User: The target is a DUF971 domain-containing protein from Dadabacteria bacterium.

Target sequence: MSVDIIKFELLNKNVLSILWSDSHLSYILTKDLRNSCPCATCRTAKKGFKKSLPILPSESYNIINSERVGKYALQFKWEDGHRTGIFSYVLLKKLCTCIECQN

Starting nanobody, numbered sequentially along the chain: QVQLQESGGGLVQPGGSLRLSCAASGSISSFARIGWYRQAPGKQRELVAAIVDNRITVYADSVKGRFTISRDNAKNTVYLQMNSLKPEDTAVYYCTARYHRGPPEYWGQGTQVTVSS

Modelled complex:
Amino acid sequence: MSVDIIKFELLNKNVLSILWSDSHLSYILTKDLRNSCPCATCRTAKKGFKKSLPILPSESYNIINSERVGKYALQFKWEDGHRTGIFSYVLLKKLCTCIECQN
Amino acid sequence: QVQLQESGGGLVQPGGSLRLSCAASGSISSFARIGWYRQAPGKQRELVAAIVDNRITVYADSVKGRFTISRDNAKNTVYLQMNSLKPEDTAVYYCTARYHRGPPEYWGQGTQVTVSS
């Protein structure tokens, strides 16, 4: 158990911010978050497209609720009704664009 | 440490325009976020506009279409062009910035914007 989320919040509709227990601040685009949804339905949709992903309506990128899942993940409810993705802390860190997280 | 200095505030009539500037004492391209928050009397601070990871612009819904954030990396300066101003835009506007690591946030001293007929 190395790192936990101290605080997470939407900066606005398009950007999620996460403050980690090691004082790292992540910004994640909600579009990138939704496109990285790990649930079975989203993974199956991505496997069906070799070269392109479907264009989702804007409601698919708007988070209306978020909650912790244990001490290892977050779950989001999206405006289009999707809510089955469990985003591990490892996945969330990979979506952070800073150099440290990208390494 | 980074210092942020706002300028360009003032009194303007409804429908008018102002351009705020925020000069940083160092490079602005490495900030996780740099932009503008505002605080009206008796209200909580709220995001107005920001540049995230030196590439993504974000706006509060209340200013979208009227305000434009931009930057000049050579001058280490961020701008907020405010058009079609309304009385509800009256607030102290703060330039704020944050790295991905280190101190929580840097804040300027603030500049007053007053929109009144």

Advisor: All structures and binding outcomes here are computed predictions, and none has been measured.

User: What does Arg98→Lys do in the nanobody's CDR3?

Advisor: Arg98 rests against the target's Leu25. The predicted effect is neutral, so the parent, the best design so far, stays. Lysine keeps that contact, probably because it also has a long hydrocarbon stem to lay against leucine.

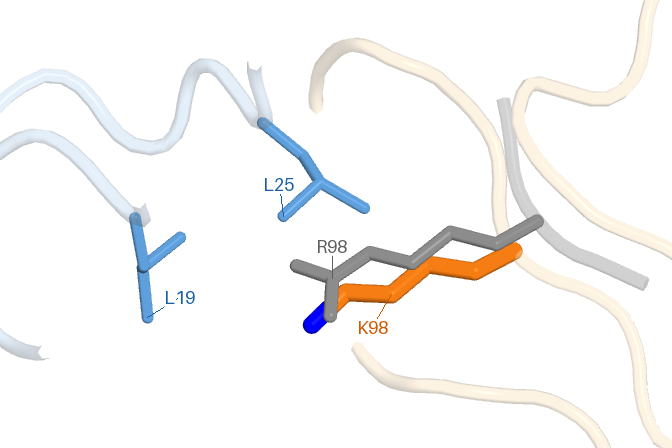
Arg98→Lys near the target's Leu19 and Leu25, with the old side chain gray, the new one orange and target residues blue. The close-ups each come from a single predicted structure, whose polar contacts are dashed; some don't hold up in repeat predictions, and the text doesn't count them.

User: And Val58→Ala, in CDR2?

Advisor: Val58 sits against the target's Asn12. This candidate is superior by the score and becomes the parent. Alanine only grazes the target's Leu11, Asn12 and Val15, which suggests that a smaller side chain lets the surfaces settle together more comfortably.

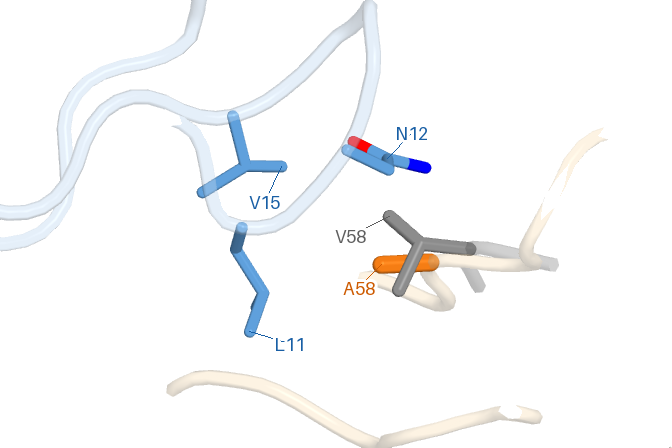
Val58→Ala beside the target's Leu11, Asn12 and Val15.

User: What about Asp53→Glu?

Advisor: Asp53, in CDR2, hydrogen-bonds to the target's Thr97 and lies against both it and Cys98. The prediction is essentially unchanged, and the parent stays. The longer glutamate touches both residues but loses the hydrogen bond, apparently at little net cost.

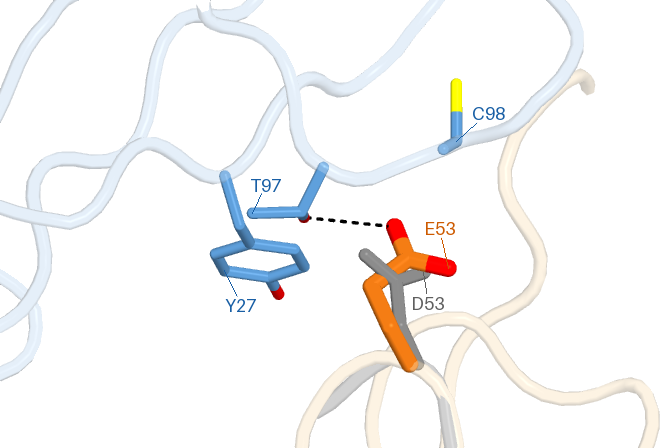
Asp53→Glu with the target's Tyr27, Thr97 and Cys98.

User: How does Gly102→Asn fare?

Advisor: Gly102, in CDR3, just brushes the target's Ser23. The candidate is level with the parent by the score and is not kept. Asn102 makes a backbone-to-backbone hydrogen bond with Ser23, and the binder's His100 reaches the target's His24, but extra contacts do not guarantee better predicted binding.

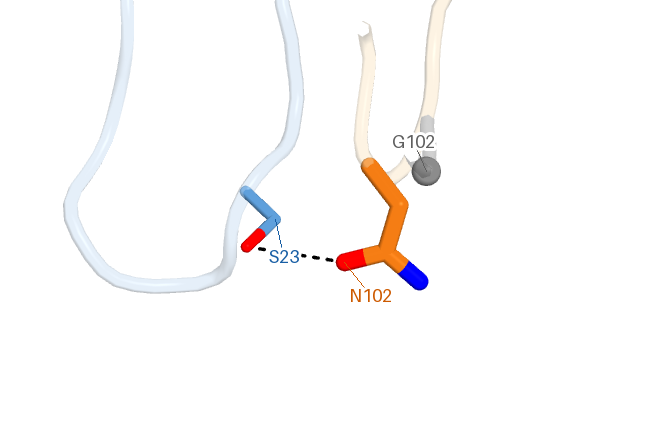
Gly102→Asn next to the target's Ser23.

User: Suppose CDR2 takes Asp53→Asn/Thr57→Ile.

Advisor: Asp53 has its hydrogen bond to the target's Thr97, while Thr57 has no lasting target contact. The predicted effect is positive, and both mutations enter the parent. Asn53 keeps that bond, adds one to Thr97's backbone and still touches the target's Cys98; Ile57 stays clear of the target. An amide can donate hydrogen bonds where a carboxylate cannot, which may help, but neither mutation is tested alone.

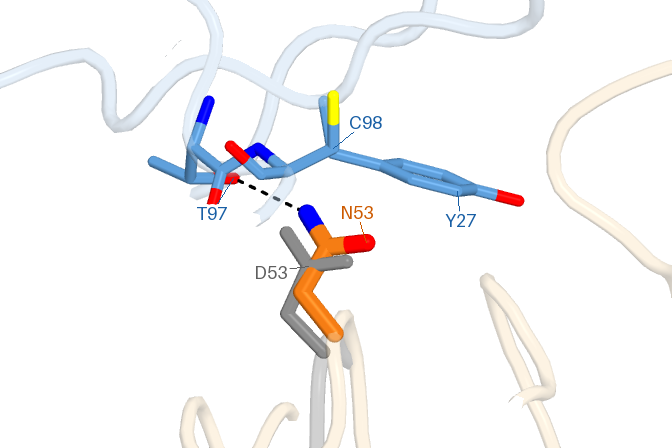
Asp53→Asn with the target's Tyr27, Thr97 and Cys98.

User: What happens with Ala58→Asp?

Advisor: Ala58 lightly touches the target's Leu11, Asn12 and Val15. By the score, aspartate is inferior, so alanine stays. Asp58 presses on Asn12 and Val15 and hydrogen-bonds to the target's Asn14. However, the binder's Tyr59 loses its backbone bond to Asn12, Arg33 leaves Leu11, and Arg101 loses a salt bridge to the target's Asp22. A larger, charged group here seems to disturb the wider fit.

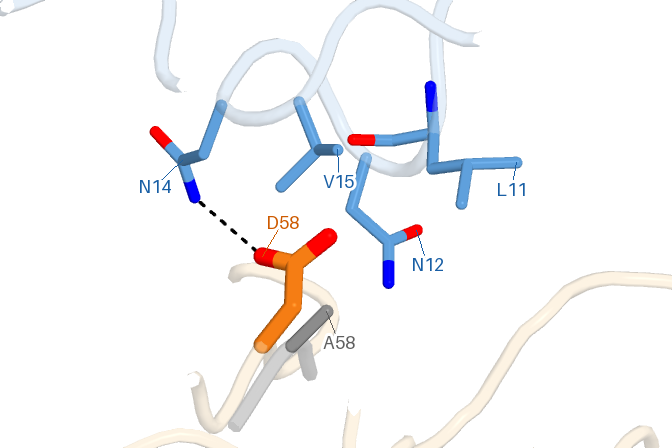
Ala58→Asp among the target's Leu11, Asn12, Asn14 and Val15.

User: And Tyr59→Ser/Arg98→Lys?

Advisor: Tyr59, in CDR2, bonds through its backbone to the target's Asn12, and Arg98 leans on the target's Leu25. The pair has a negative predicted effect and is dropped. Both contacts survive, but the binder's Asn53 and Arg55 lose their bonds to the backbone of the target's Thr97, and Ile56 leaves that residue too. Lys98 was neutral in an earlier parent, so suspicion falls on Ser59, without proof.

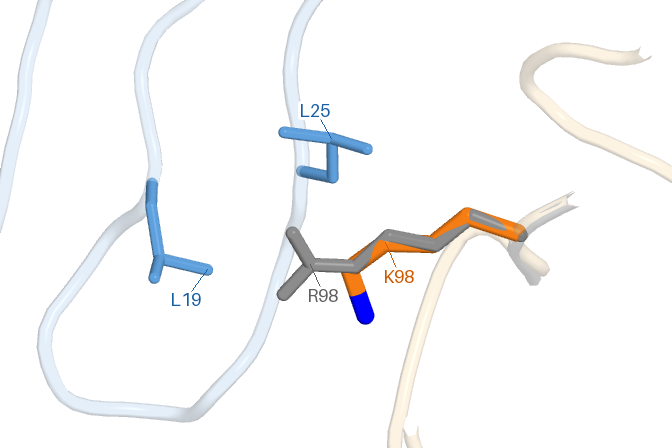
Arg98→Lys near the target's Leu19 and Leu25.

User: What does Tyr59→Arg do on its own?

Advisor: Tyr59's contact is that backbone bond to the target's Asn12. This candidate is inferior by the score, and tyrosine stays. Arginine preserves the bond, yet the binder's Arg55 again lets go of the target's Thr97 backbone. The aromatic ring may support the shape of CDR2, though the local contacts do not explain the loss.

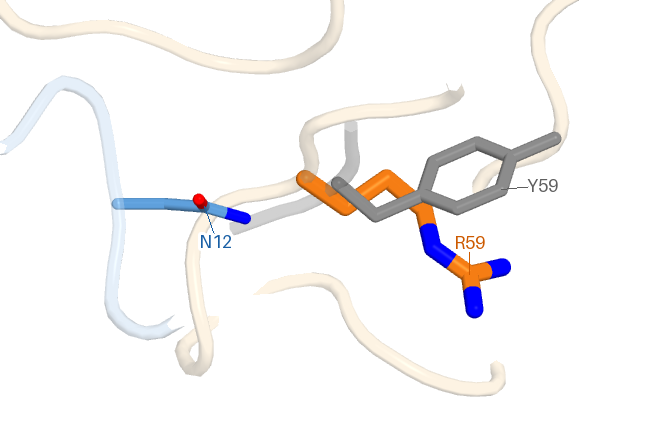
Tyr59→Arg beside the target's Asn12.

User: How about Ala32→Met, in CDR1?

Advisor: Ala32 lies against the target's Tyr27. The predicted effect is strongly negative, so the parent stands. Methionine touches Tyr27 and extends to the target's Cys98, while the binder's Arg33 loses contact with the target's Leu11. The space probably suits a small side chain, with a long one pushing its neighbours out of place.

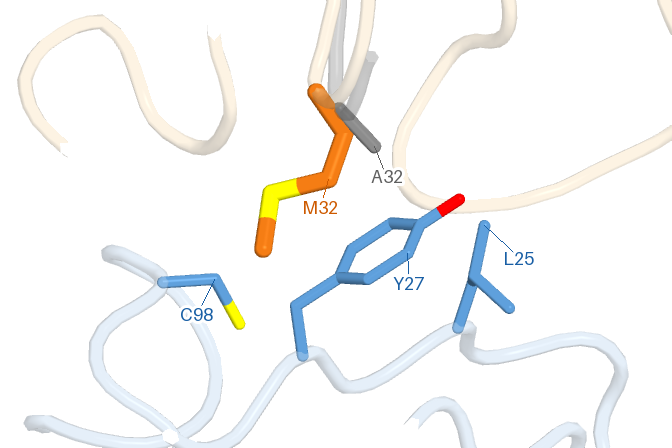
Ala32→Met with the target's Leu25, Tyr27 and Cys98.

User: What comes of Arg55→Leu/Tyr99→Lys?

Advisor: Arg55, in CDR2, hydrogen-bonds to the backbone of the target's Thr97, and Tyr99, in CDR3, skims the target's Leu25. The candidate is far inferior by the score and is set aside. Leu55 holds no stable target contact, while Lys99 still skims Leu25. Leucine's side chain cannot hydrogen-bond, a plausible cost, but losing the tyrosine could also unsettle CDR3.

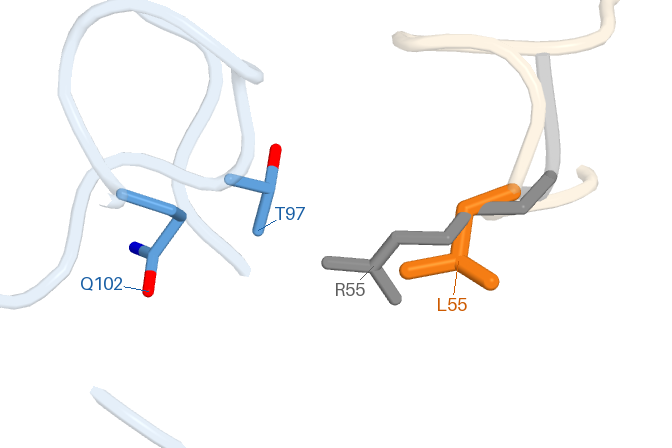
Arg55→Leu near the target's Thr97 and Gln102.

User: What if Ala58→Val restores the original residue?

Advisor: Ala58 makes only glancing contact with the target's Leu11, Asn12 and Val15. Reverting has a negative predicted effect, so alanine remains. Valine bears more firmly on Asn12 and Val15. With both valine and aspartate trailing alanine, limited room is the likeliest explanation.

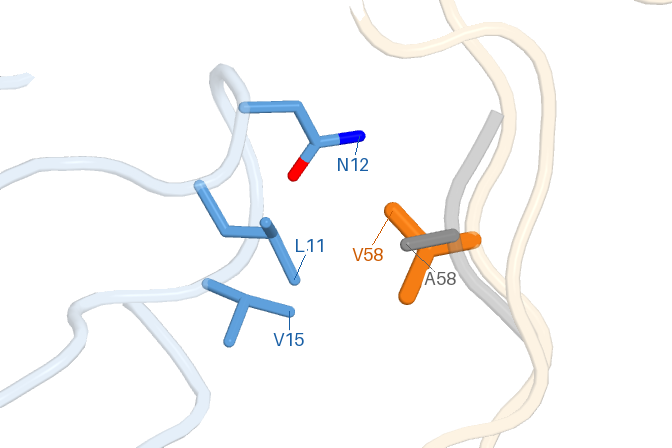
Ala58→Val beside the target's Leu11, Asn12 and Val15.

User: And Arg33→Ser/Arg101→Glu?

Advisor: Arg33, in CDR1, lies against the target's Leu11 and Tyr27 and hydrogen-bonds to Tyr27. Arg101, in CDR3, forms salt bridges with the target's Asp22 and Glu100 and touches its His24. The predicted effect is sharply negative, and neither mutation is kept. The nanobody adopts a different pose, with Ser33 making no regular contact and Glu101 against the target's Tyr27 and Cys98. Acidic neighbours would be expected to repel glutamate, but Arg33's contacts vanish too, so the blame cannot be divided.

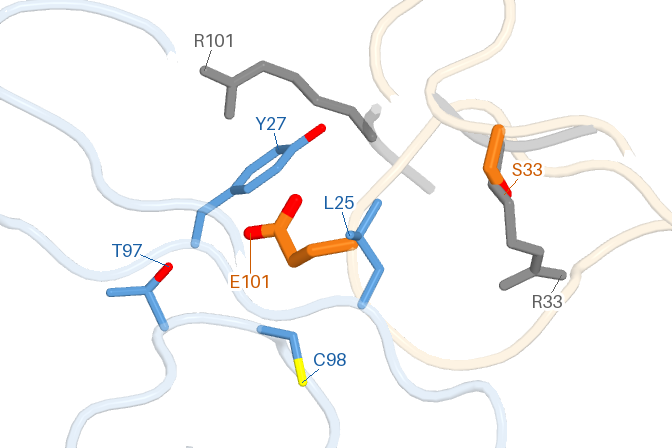
Arg33→Ser/Arg101→Glu with the target's Leu25, Tyr27, Thr97 and Cys98, the old binder laid onto the new pose.

User: What does Arg98→Asn do?

Advisor: Arg98 rests on the target's Leu25. By the score this candidate is much inferior, and arginine stays. No reliable binding pose emerges, so there are no new contacts to describe. Since lysine was tolerated, the short, neutral asparagine may lack the necessary reach, positive charge or both.

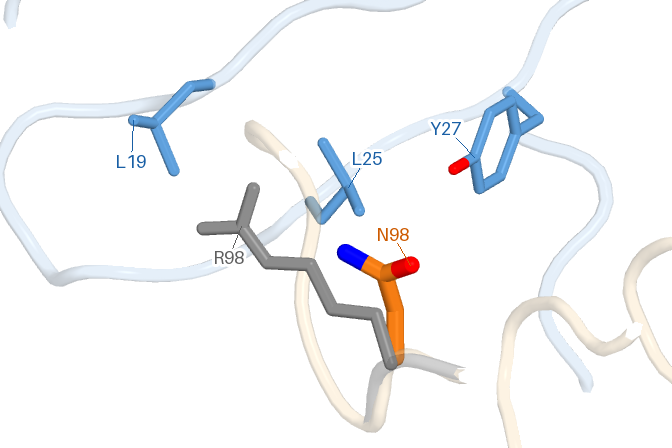
Arg98→Asn laid onto the earlier design's pose, near the target's Leu19, Leu25 and Tyr27.

User: How does Arg33→Val fare?

Advisor: Arg33 touches the target's Leu11 and Tyr27 and hydrogen-bonds to the latter. Here the predicted effect is negative, leaving the parent as it is. Valine touches Tyr27 but neither bonds to it nor reaches Leu11. The binder's Ala32 also leaves Tyr27, and Arg55 loses its bond to the target's Thr97. Arginine's length and polar tip both seem useful.

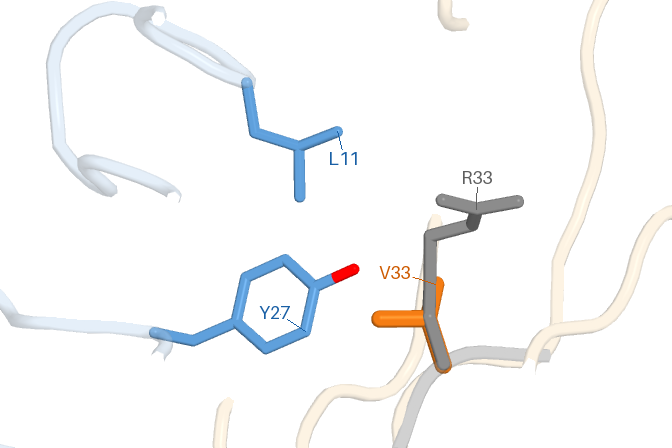
Arg33→Val with the target's Leu11 and Tyr27.

User: What about His100→Ile, in CDR3?

Advisor: His100 shares a backbone-to-backbone hydrogen bond with the target's Leu25 and sits against the target's Cys98. Isoleucine is superior by the score, making this the new parent. Both contacts persist, although the binder's Asn53 loses its bond to the backbone of the target's Thr97. A nonpolar side chain may suit the cysteine better, and branching near the backbone favors the extended shape used to pair with a strand.

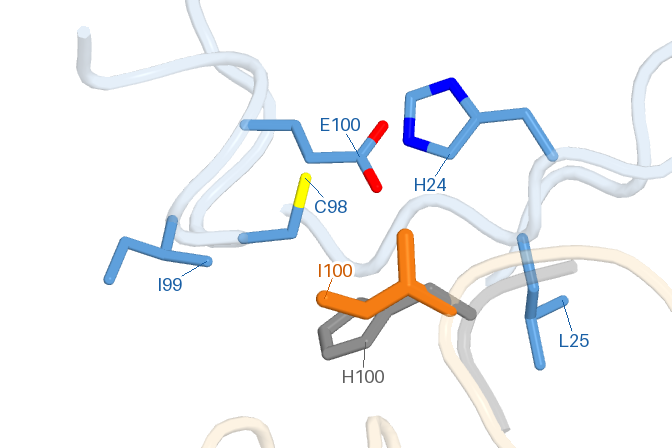
His100→Ile among the target's His24, Leu25, Cys98, Ile99 and Glu100.

User: And Ile100→Leu?

Advisor: Ile100 has that backbone bond to the target's Leu25 and the contact with Cys98. The swap is negative in its predicted effect, so isoleucine stays. Leucine keeps both and also touches the target's His24 and Glu100, but the binder's Ala32 loses contact with the target's Tyr27, and Arg33 loses its hydrogen bond there. As these side chains are isomers, shape appears to matter beyond hydrophobicity.

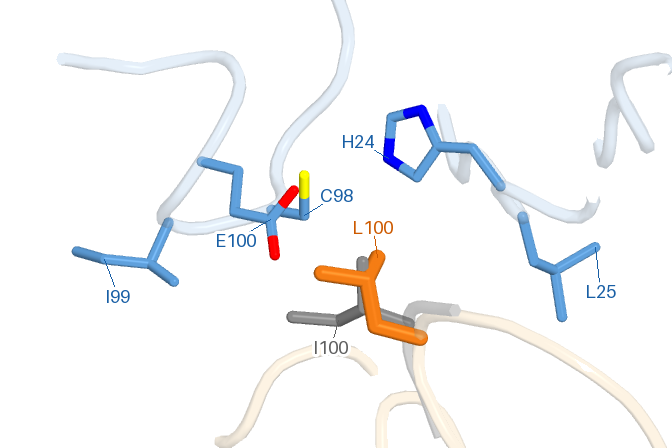
Ile100→Leu among the target's His24, Leu25, Cys98, Ile99 and Glu100.

User: What happens with Arg98→Phe/Ile100→His?

Advisor: Arg98 lies on the target's Leu25, while Ile100 bonds to Leu25's backbone and touches the target's Cys98. The pair is far inferior by the score and is discarded. Phe98 still meets Leu25, and His100 keeps the backbone bond but misses Cys98. The binder's Ala32 also leaves the target's Tyr27. Histidine already trailed isoleucine, and a rigid, uncharged ring at 98 may add to the cost.

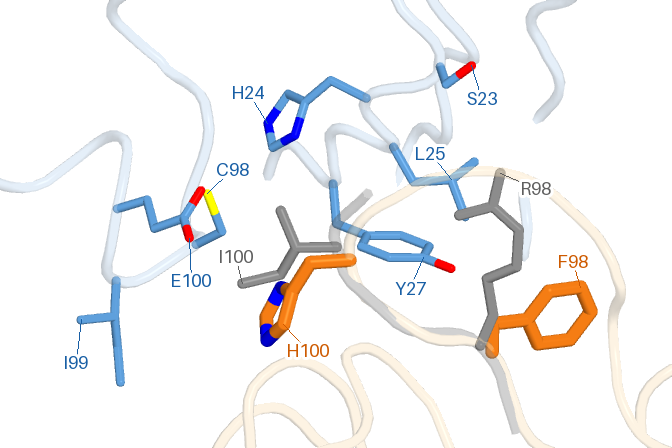
Arg98→Phe/Ile100→His with target residues including His24, Leu25, Tyr27 and Cys98.

User: How about Asn53→Tyr/Tyr99→His?

Advisor: Asn53 hydrogen-bonds to the target's Thr97 and touches it and Cys98, while Tyr99 grazes the target's Leu25. The predicted effect is strongly negative, and the parent is retained. Tyr53 bonds instead to the backbone of the target's Leu25 and Tyr27, wedged among Tyr27, Thr97 and Cys98. The binder's Arg55 gains a bond to Thr97, Ile56 loses touch with it, and His99 still grazes Leu25. The bulky ring may displace CDR2, but both large losses involving Tyr99 leave that position under suspicion too.

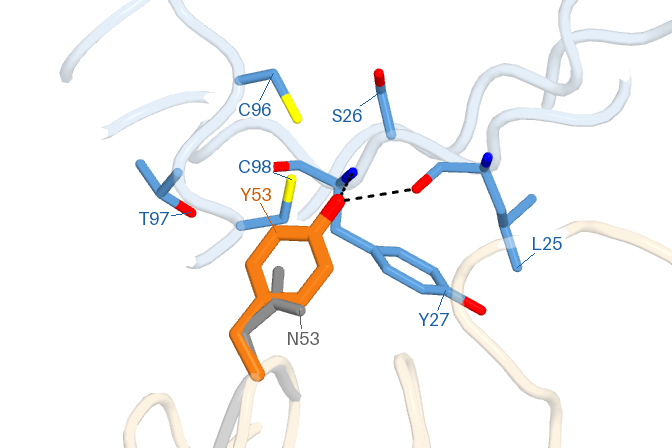
Asn53→Tyr with target residues including Leu25, Tyr27, Thr97 and Cys98.

User: And Arg33→Thr?

Advisor: In this parent, Arg33 lies against the target's Tyr27 and hydrogen-bonds to it. Threonine proves inferior by the score and is not adopted. It touches Tyr27 without forming the bond. As with valine, the side chain is probably too short to replace arginine, even with a hydroxyl.

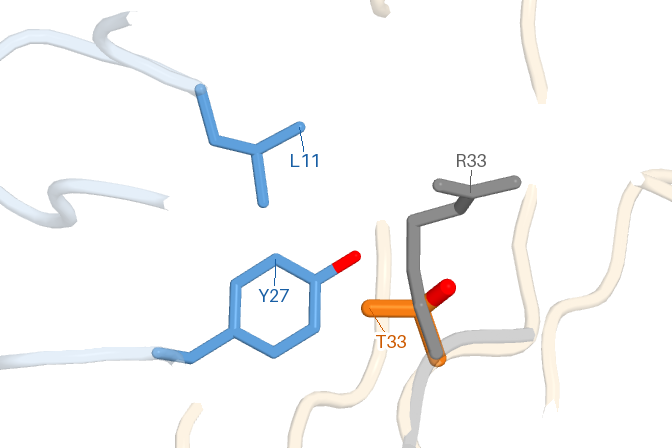
Arg33→Thr with the target's Leu11 and Tyr27.

User: Which design comes out best overall?

Advisor: The one carrying Asp53→Asn/Thr57→Ile/Val58→Ala/His100→Ile. It is far superior to the starting nanobody by the score, and its predicted interface has moderate confidence.

Final sequence: QVQLQESGGGLVQPGGSLRLSCAASGSISSFARIGWYRQAPGKQRELVAAIVNNRIIAYADSVKGRFTISRDNAKNTVYLQMNSLKPEDTAVYYCTARYIRGPPEYWGQGTQVTVSS

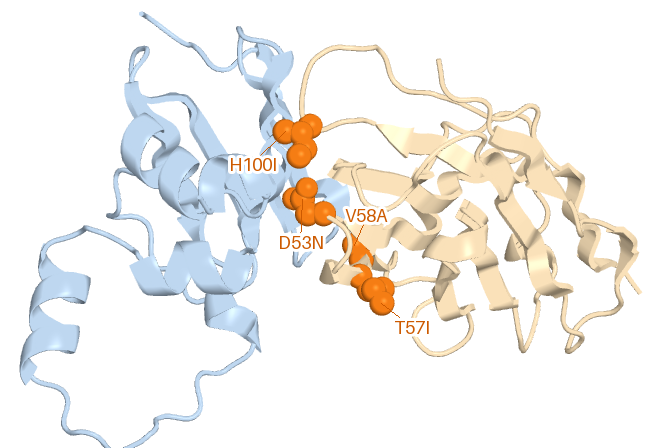
The whole final complex, with the target pale blue, the binder pale orange and side chains that differ from the start as orange spheres.

User: What does this target want from a binder?

Advisor: The predictions favor a close fit around the target's Leu25 and Tyr27. Against Tyr27, the binder does best with a small Ala32 and a long, hydrogen-bonding Arg33, with Val52 alongside. Leu25 suits a long, basic side chain at binder position 98, either arginine or lysine, and pairs with the backbone at 100, where isoleucine is preferred beside the target's Cys98.

Polar contacts surround this core. The binder's Asn53 and Arg55 hydrogen-bond to the target's Thr97, with Ile56 lying against Thr97 and Leu29. Arg101 meets the target's acidic Asp22 and Glu100, and the framework's Asp61 pairs with the target's Lys13. Near the target's Asn12, the predictions favor a small residue at binder position 58 and tyrosine at 59.

They disfavor extra bulk at binder positions 32 and 58, short side chains at 33, asparagine at 98, and leucine or histidine at 100. Tyr53, Leu55, Phe98, Glu101 and replacements of Tyr99 also look risky, though each appears only alongside another mutation. Throughout, the predictions favor side chains that fit without disturbing their neighbours over those that simply touch more of the target.